A tyrosine stands on a surface helix of the target, amid small nonpolar side chains and a rim of charged ones. It marks our site on a NodB homology domain-containing protein from unclassified Candidatus Omnitrophota, and the binder is a nanobody. Every structure and change in binding described here is computed, and nothing was measured at the bench.

Target sequence: MLLKKILQFCLGNRLIYRMNCNEKVVALTFDDGPNAQYTEKILDVLNVNEVKATFFLVGDQVEKNKVIAQRIVGQGHCIGSHTVDHRGFGLLSLSEKQIQIEKGIKVLKDSLGVSTRLFRPPQGCLSIGHILYCLKKGITTAMWSLDSMDYKLKDSNWIISRIKDQTIKNGDIILFHDDNKATLDALAVIIPYLQDKGFGFRTIEEMM

Starting nanobody: EVQLVESGGGLVQAGGSLRLSCVASGIISRNNIMAWYRQPPGNERDWVATIGRRGAQYADSVKGRFTVSRDNAKNTLYLQMNSLEPEDTATYYCWDVDRDIWGQGTLVTVSS

Computed backbone of the complex, before any changes:
């Protein structure tokens, strides 16, 4: 859409859907974690394939799963905030949105020692108000260019097929969630598949 | 046209072993990403193992018991299944991920 492209041009690296990159690399990103059942297993798959990724963490989940969140950071993955409680972001007032952004970032700093500048809104819900607030605070809103649809697809082979059916471009940011078995199983196929096609993997911070 | 044909399935007692084969009938790239999936009776397909140029990966439920390998000269993918359990009962499929080609499956039944 032309309006989306104008916003991206005007905001530069403060609203990102895809990294502007000529290298054959992608960013794997995971929303809604840490998850007690699946996040560590996903970390094992990433480690076996020698891949770094980006996790957009929910503050309440970090507090519940602090050891898992510390492992994400300790293994060298990038983290961003996915609010404090993952409430329906579009239904929040501007002041409530600002509180969710600030508290989410504060939880990551207090619990993990990481001062992230990355934010991803729940359900991809953008508003002019939160974007201007993030711009003022030096916070980058990180969206995605490829949606795996893992939250909807029950079988890992359907998630894999979805990724294969979309033309992968340099700098693509791929949306996953680290809260389900289908995503876990799909990654064990998707990562080797993309490596065989010549793609490297970078965190969002590495591609900025 | 490439076709994949699995064989080696059958009835085995718990604790036993089987080796499944997946033979390609046409010319395949030597480094295709290949996978084994299984479908237990009345359930959805589950990932079992992947093999590619960088090595193999396994589902937690089969690590240490199953080994995937391939013989590029014979265009054949293998799944060695040891210490079989009744929960391993399923139809096993091989998948050429690059070409999106599935075999027709081979049934493995593990009885106690």
């Amino acid at each position: 859409m032309l309006l989306k492209k104008i916003l991206q041009f005007c905001l530069g690296n403060r609203l990102i859907y895809r990294m502007n990159c000529n290298e054959k690399v992608v960013a794997l990103t995971f929303d809604d974690g840490p998850n007690a059942q699946y996040t560590e297993k996903i970390l094992d798959v990433l480690n076996v394939n020698e891949v770094k990724a980006t996790f957009f963490l929910v503050g309440d989940q970090v507090e519940k799963n602090k050891v898992i969140a510390q492992r994400i950071v300790g293994q060298g993955h990038c983290i961003g905030s996915h609010t404090v409680d993952h409430r329906g972001f579009g239904l929040l007032s501007l002041s409530e949105k600002q509180i969710q952004i600030e508290k989410g970032i504060k939880v990551l700093k207090d619990s993990l020692g990481v001062s992230t500048r990355l934010f991803r809104p729940p359900q991809g819900c953008l508003s002019i108000g939160h974007i201007l607030y993030c711009l003022k605070k030096g916070i980058t809103t990180a969206m995605w260019s490829l949606d795996s649809m893992d939250y909807k697809l029950k079988d890992s082979n359907w998630i894999i097929s979805r990724i294969k059916d979309q033309t992968i471009k340099n700098g693509d940011i791929i949306l996953f969630h680290d809260d389900n078995k289908a995503t876990l199983d799909a990654l064990a196929v998707i990562i080797p598949y993309l490596q065989d096609k010549g793609f490297g993997f970078r965190t969002i911070e590495e591609m900025m | 046209e490439v076709q994949l044909v699995e064989s080696g399935g059958g009835l085995v007692q718990a604790g036993g072993s089987l080796r499944l084969s997946c033979v390609a009938s046409g010319i395949i790239s030597r480094n295709n990403i290949m996978a084994w999936y299984r479908q237990p009776p009345g359930n959805e397909r589950d990932w079992v193992a992947t093999i590619g140029r960088r090595g193999a990966q396994y589902a937690d439920s089969v690590k240490g018991r199953f080994t995937v390998s391939r013989d590029n000269a014979k265009n054949t993918l293998y799944l060695q299944m040891n210490s079989l359990e009744p929960e391993d009962t399923a139809t096993y499929y091989c998948w050429d991920v690059d070409r999106d080609i599935w075999g027709q499956g081979t049934l493995v039944t593990v009885s106690s």

Numbering runs sequentially along each chain, not by an antibody scheme. At the start, the nanobody's framework does much of the touching: W47 rests on target D185 and A188, while Y37 and W102 meet target N157. All three CDR loops also reach the surface. Mutations are always in the nanobody, and each candidate is built from the current lead.

We begin with R99N and D100A in CDR3. R99 has no steady partner, and D100 only grazes target S161 and K164. Carrying both, the complex is predicted to be more stable than the starting one, so this becomes the current lead. The new side chains still do little, but D98 gains a backbone hydrogen bond to target K164, and I33 and W47 reach target Y193 and V189. The loop may settle better, though neither mutation can be credited alone.

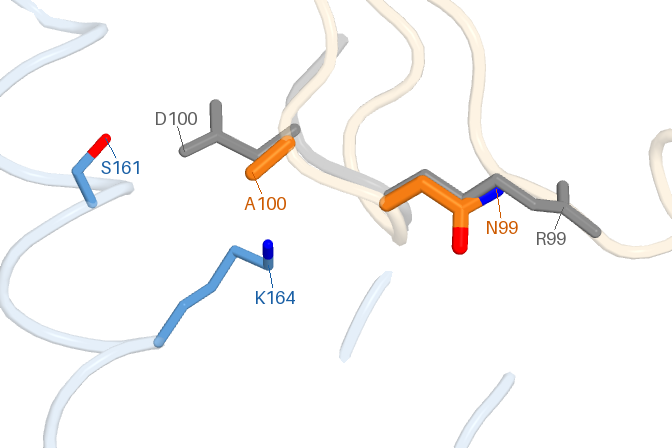
R99N and D100A near target S161 and K164, with old side chains gray, new ones orange and target residues blue. Each close-up shows one of several predicted models, with close polar atoms joined by dashes; the text counts only contacts that most of the models share.

Next come R53K, at a CDR2 arginine salt-bridged to target D196, and A100L, at the alanine brushing target K164. Computed binding is tighter, and both are carried forward. K53 has no steady contact, while L100 lies against K164. Leucine plausibly suits the lysine's hydrocarbon stem, but the two effects are not separated.

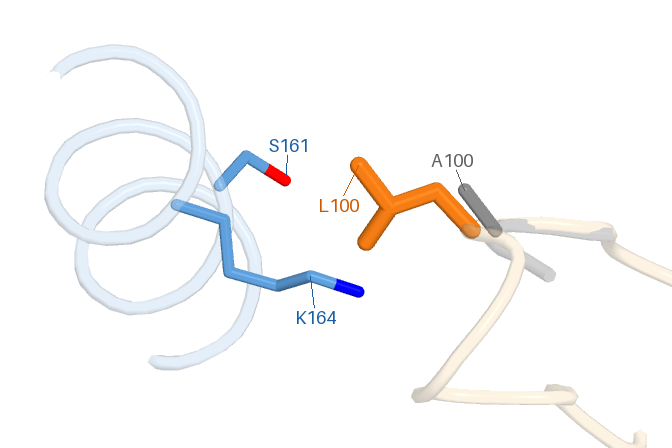
A100L beside target S161 and K164.

R54F replaces a CDR2 arginine that lies along target Q195 and hydrogen-bonds to it. This candidate is predicted to be a much weaker binder than the current lead. No reliable pose emerges, perhaps because phenylalanine cannot supply arginine's polar interactions.

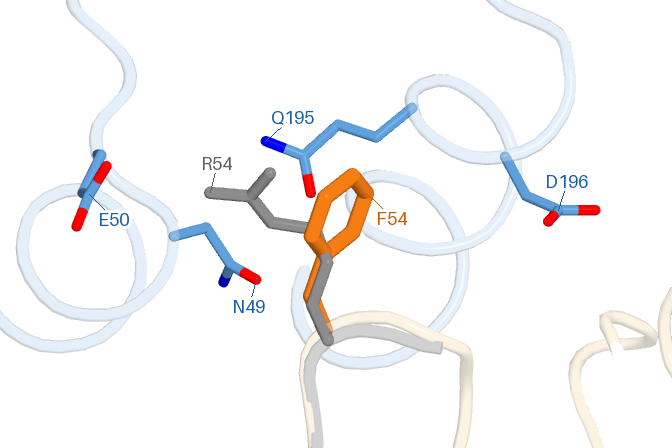
R54F laid onto the earlier pose, near target N49, E50, Q195 and D196.

Q57R alters a CDR2 glutamine that hydrogen-bonds to target N49 and rests on A188. With it, the modelled complex appears far less stable. Arginine bonds to target N49 and Q195, but the nanobody shifts and Y37 leaves target S156 and N157. The longer side chain seems to find partners at the expense of the overall fit.

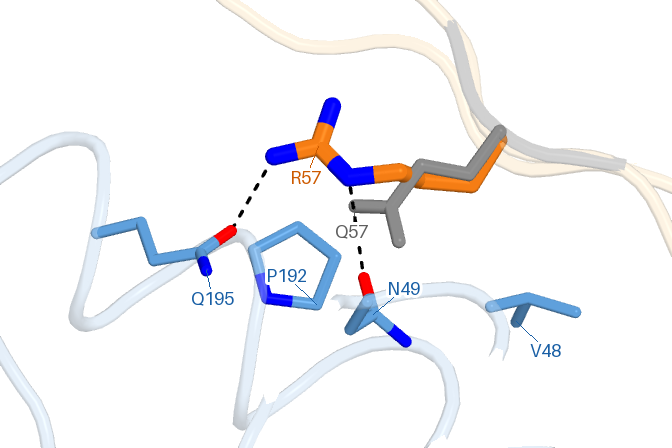
Q57R near target V48, N49, P192 and Q195, with the old binder laid onto the new pose.

Now consider D98Q with L100F. D98 touches target Y193, forms a salt bridge with K197 and a backbone bond with K164, and sits near the like-charged D196; L100 leans on target K164. The calculation gives much weaker binding. Without a trustworthy pose, lost charge and added bulk both remain suspects.

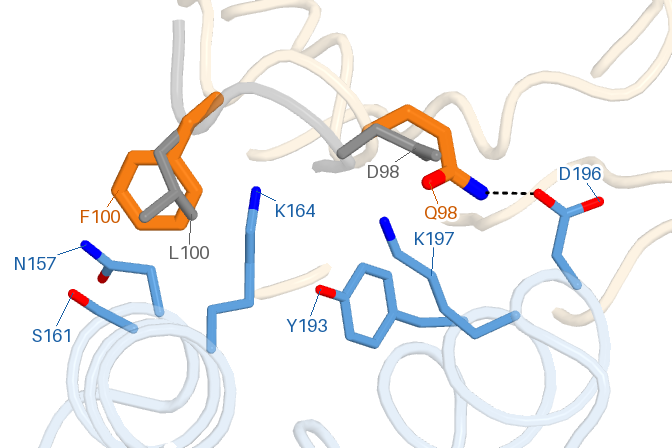
D98Q and L100F among target S161, K164, Y193, D196 and K197.

W95L and V97E change the CDR3 residues covering target N157 and I160, and target V189, respectively; V97 also bonds to target K164 through its backbone. The candidate is expected to bind far more weakly, and it finds no convincing placement. Shrinking a ring and putting charge against a nonpolar patch could each be costly.

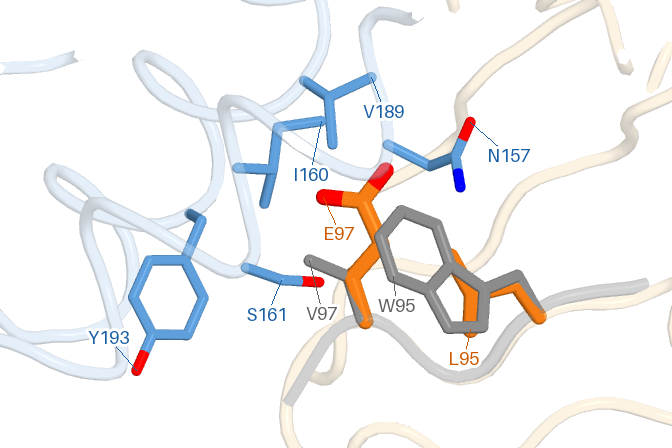
W95L and V97E laid onto the earlier pose, near target N157, I160, V189 and Y193.

V97I and D98M replace the valine on target V189 and the aspartate paired with target K197. Carrying these, the complex is predicted to be much less stable. I97 additionally reaches target I160 and Y193, but M98 cannot keep the salt bridge, and Y37 loses target S156 and N157. Extra local packing apparently fails to cover those losses.

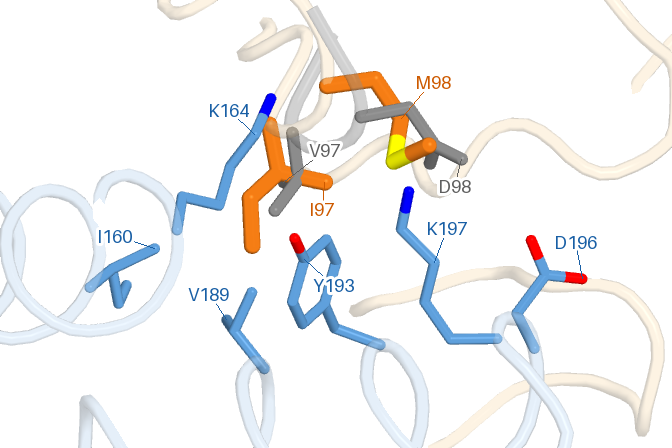
V97I and D98M among target I160, K164, V189, Y193 and K197.

N31K changes a CDR1 residue that skims target D196, and L100D removes the leucine on target K164. Computed binding falls sharply. Neither new residue makes more than glancing contact, and D98 loses its links to target K164 and K197. Placing opposite charges near each other does not guarantee a salt bridge.

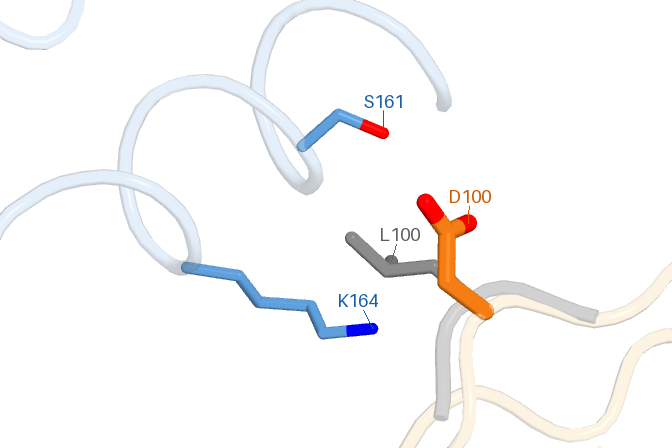
L100D near target S161 and K164.

N32R, at a CDR1 position with no steady partner, comes with V97L, at the valine on target V189. This candidate is predicted to be by far the weaker binder. R32 finds nothing, L97 spreads onto target I160 and Y193, and the pose shifts, moving Y37 to target D185. As with isoleucine, a larger residue at 97 may unseat the framework, although neither was tried alone.

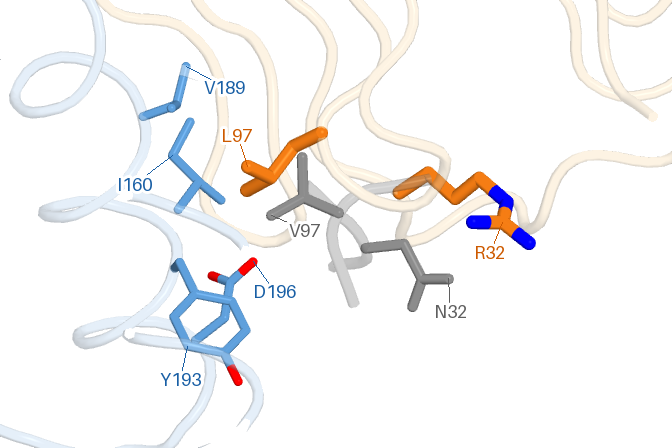
V97L and N32R, with target I160, V189, Y193 and D196.

L100F by itself exchanges the leucine on target K164 for a ring. The modelled complex appears much less stable. F100 touches target S161 and K164, yet I33 and D98 lose target Y193, and W47 loses target V189. The bulk probably props the nanobody away from that patch, and could suffice to explain the earlier D98Q and L100F result.

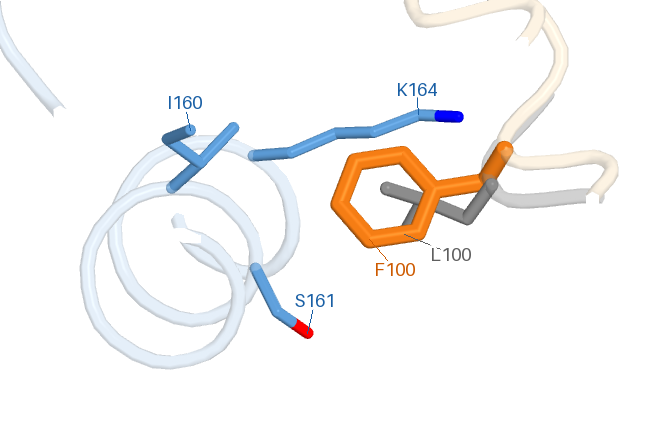
L100F beside target I160, S161 and K164.

D98I and L100S replace the partner of target K197 and the leucine against target K164. The computed result is much weaker binding. S100 hydrogen-bonds to K164 and I98 still touches target Y193, but the salt bridge goes, as does T50's bond to the backbone of target A188. The new hydrogen bond seems poor compensation.

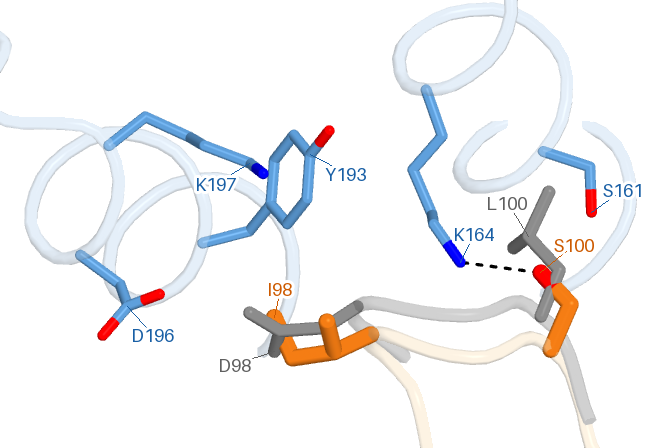
D98I and L100S among target S161, K164, Y193, D196 and K197.

R54S shortens the arginine that engages target Q195. The candidate is expected to bind far more weakly, with no dependable pose. Since both a small polar residue and an aromatic one fare badly here, arginine's reach or charge probably matters.

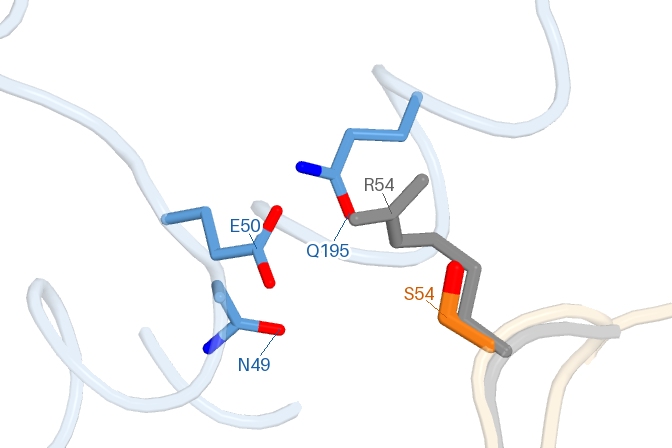
R54S laid onto the earlier pose, near target N49, E50 and Q195.

T50V and L100E change a CDR2 threonine, which bonds to the backbone of target A188 and touches V189, and the leucine on target K164. With both, predicted stability drops steeply, and the pose is unresolved. Valine lacks threonine's hydroxyl, and glutamate could be repelled by target D165, but either explanation is conjecture.

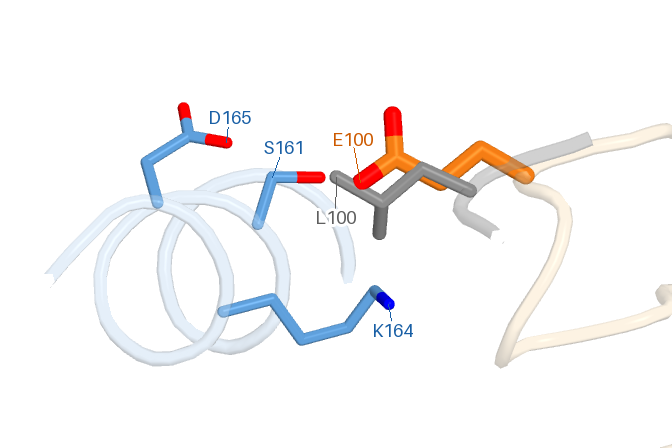
L100E near target S161, K164 and D165.

I33F alters the CDR1 residue resting on target P192, Y193 and D196, while D98G strips the side chain paired with target K197. Computed binding is much weaker. The nanobody docks differently, with F33 on target N47 and V48 and G98 out of steady contact. Crowding at 33, a looser CDR3, or both may be responsible.

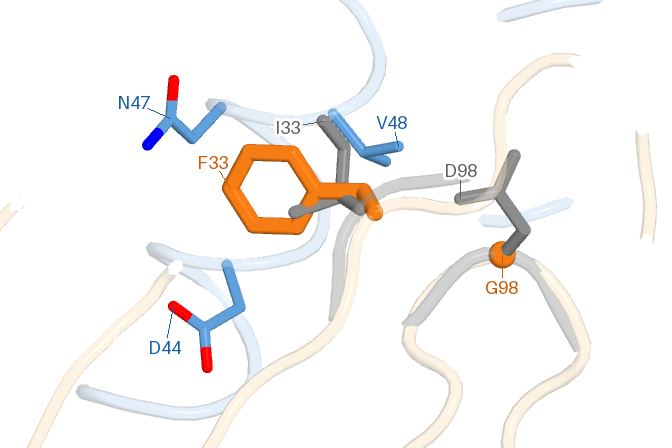
I33F and D98G with target D44, N47 and V48, the old binder laid onto the new pose.

I33A trims that same isoleucine, and L100N replaces the leucine on target K164. This candidate is predicted to be the weaker binder. A33 keeps target Y193 and gains a backbone bond to D196, but N100 hardly reaches target K164. Reduced nonpolar contact at either position could explain it.

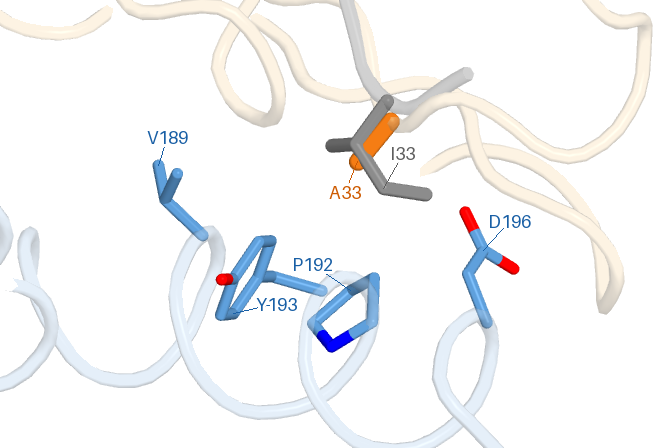
I33A near target V189, P192, Y193 and D196.

I33V removes just one carbon from the side chain on target P192, Y193 and D196. Carrying it, the modelled complex appears more stable, and it becomes the current lead. V33 gives up P192, while K53 now rests on target D196 and forms a backbone hydrogen bond with it. Valine may let CDR2 approach more closely, even though D60 loses its salt bridge to target K41.

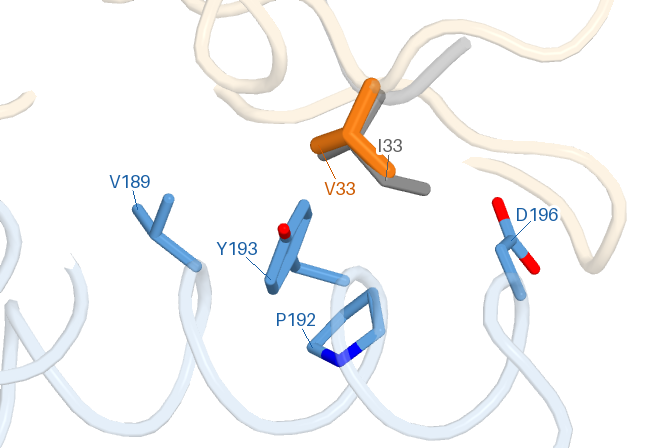
I33V near target V189, P192, Y193 and D196.

V33P puts a proline in place of the valine touching target Y193 and D196. The calculation gives weaker binding, so valine stays. P33 reaches target P192 and R54 gains a salt bridge to target E50, but K53 loses target D196. Proline's rigid backbone may undo the fit that valine allowed.

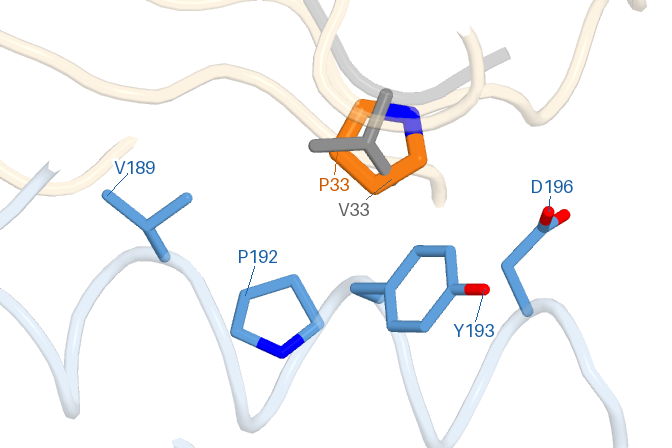
V33P near target V189, P192, Y193 and D196.

The best design overall carries I33V, R53K, R99N and D100L. It is predicted to bind far better than the start, with a confidently modelled interface.

Final nanobody: EVQLVESGGGLVQAGGSLRLSCVASGIISRNNVMAWYRQPPGNERDWVATIGKRGAQYADSVKGRFTVSRDNAKNTLYLQMNSLEPEDTATYYCWDVDNLIWGQGTLVTVSS

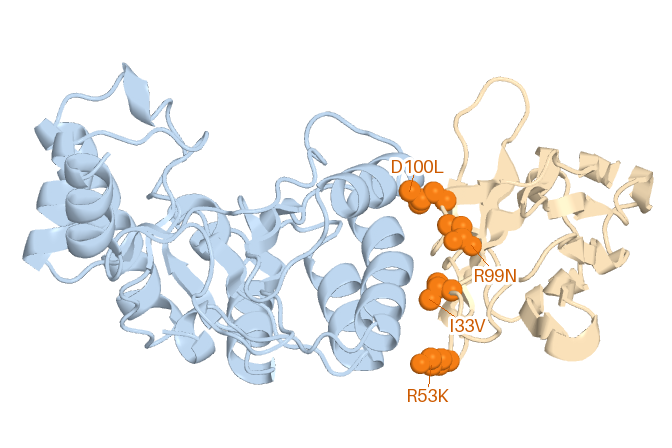
The final complex, with the target pale blue, the binder pale orange and side chains that differ from the start as orange spheres.

For this target, the predictions favor compact nonpolar side chains on the central helices: valine at nanobody position 33 against target Y193, valine at 97 against target V189, and leucine at 100 along target K164. Around them, they favor R54 at target Q195, Q57 at target N49, and an aspartate at 98 facing target K197. T50 and W95 also look worth keeping, though they, like 97 and 98, were changed only in pairs. Framework residues Y37, W47 and W102 provide further contact but were never varied.

The predictions disfavor phenylalanine at 100, proline at 33, arginine at 57, and phenylalanine or serine at 54. Be wary, too, of larger residues at 97 and polar ones at 100. Above all, check the whole interface, because a new local contact often comes with losses elsewhere.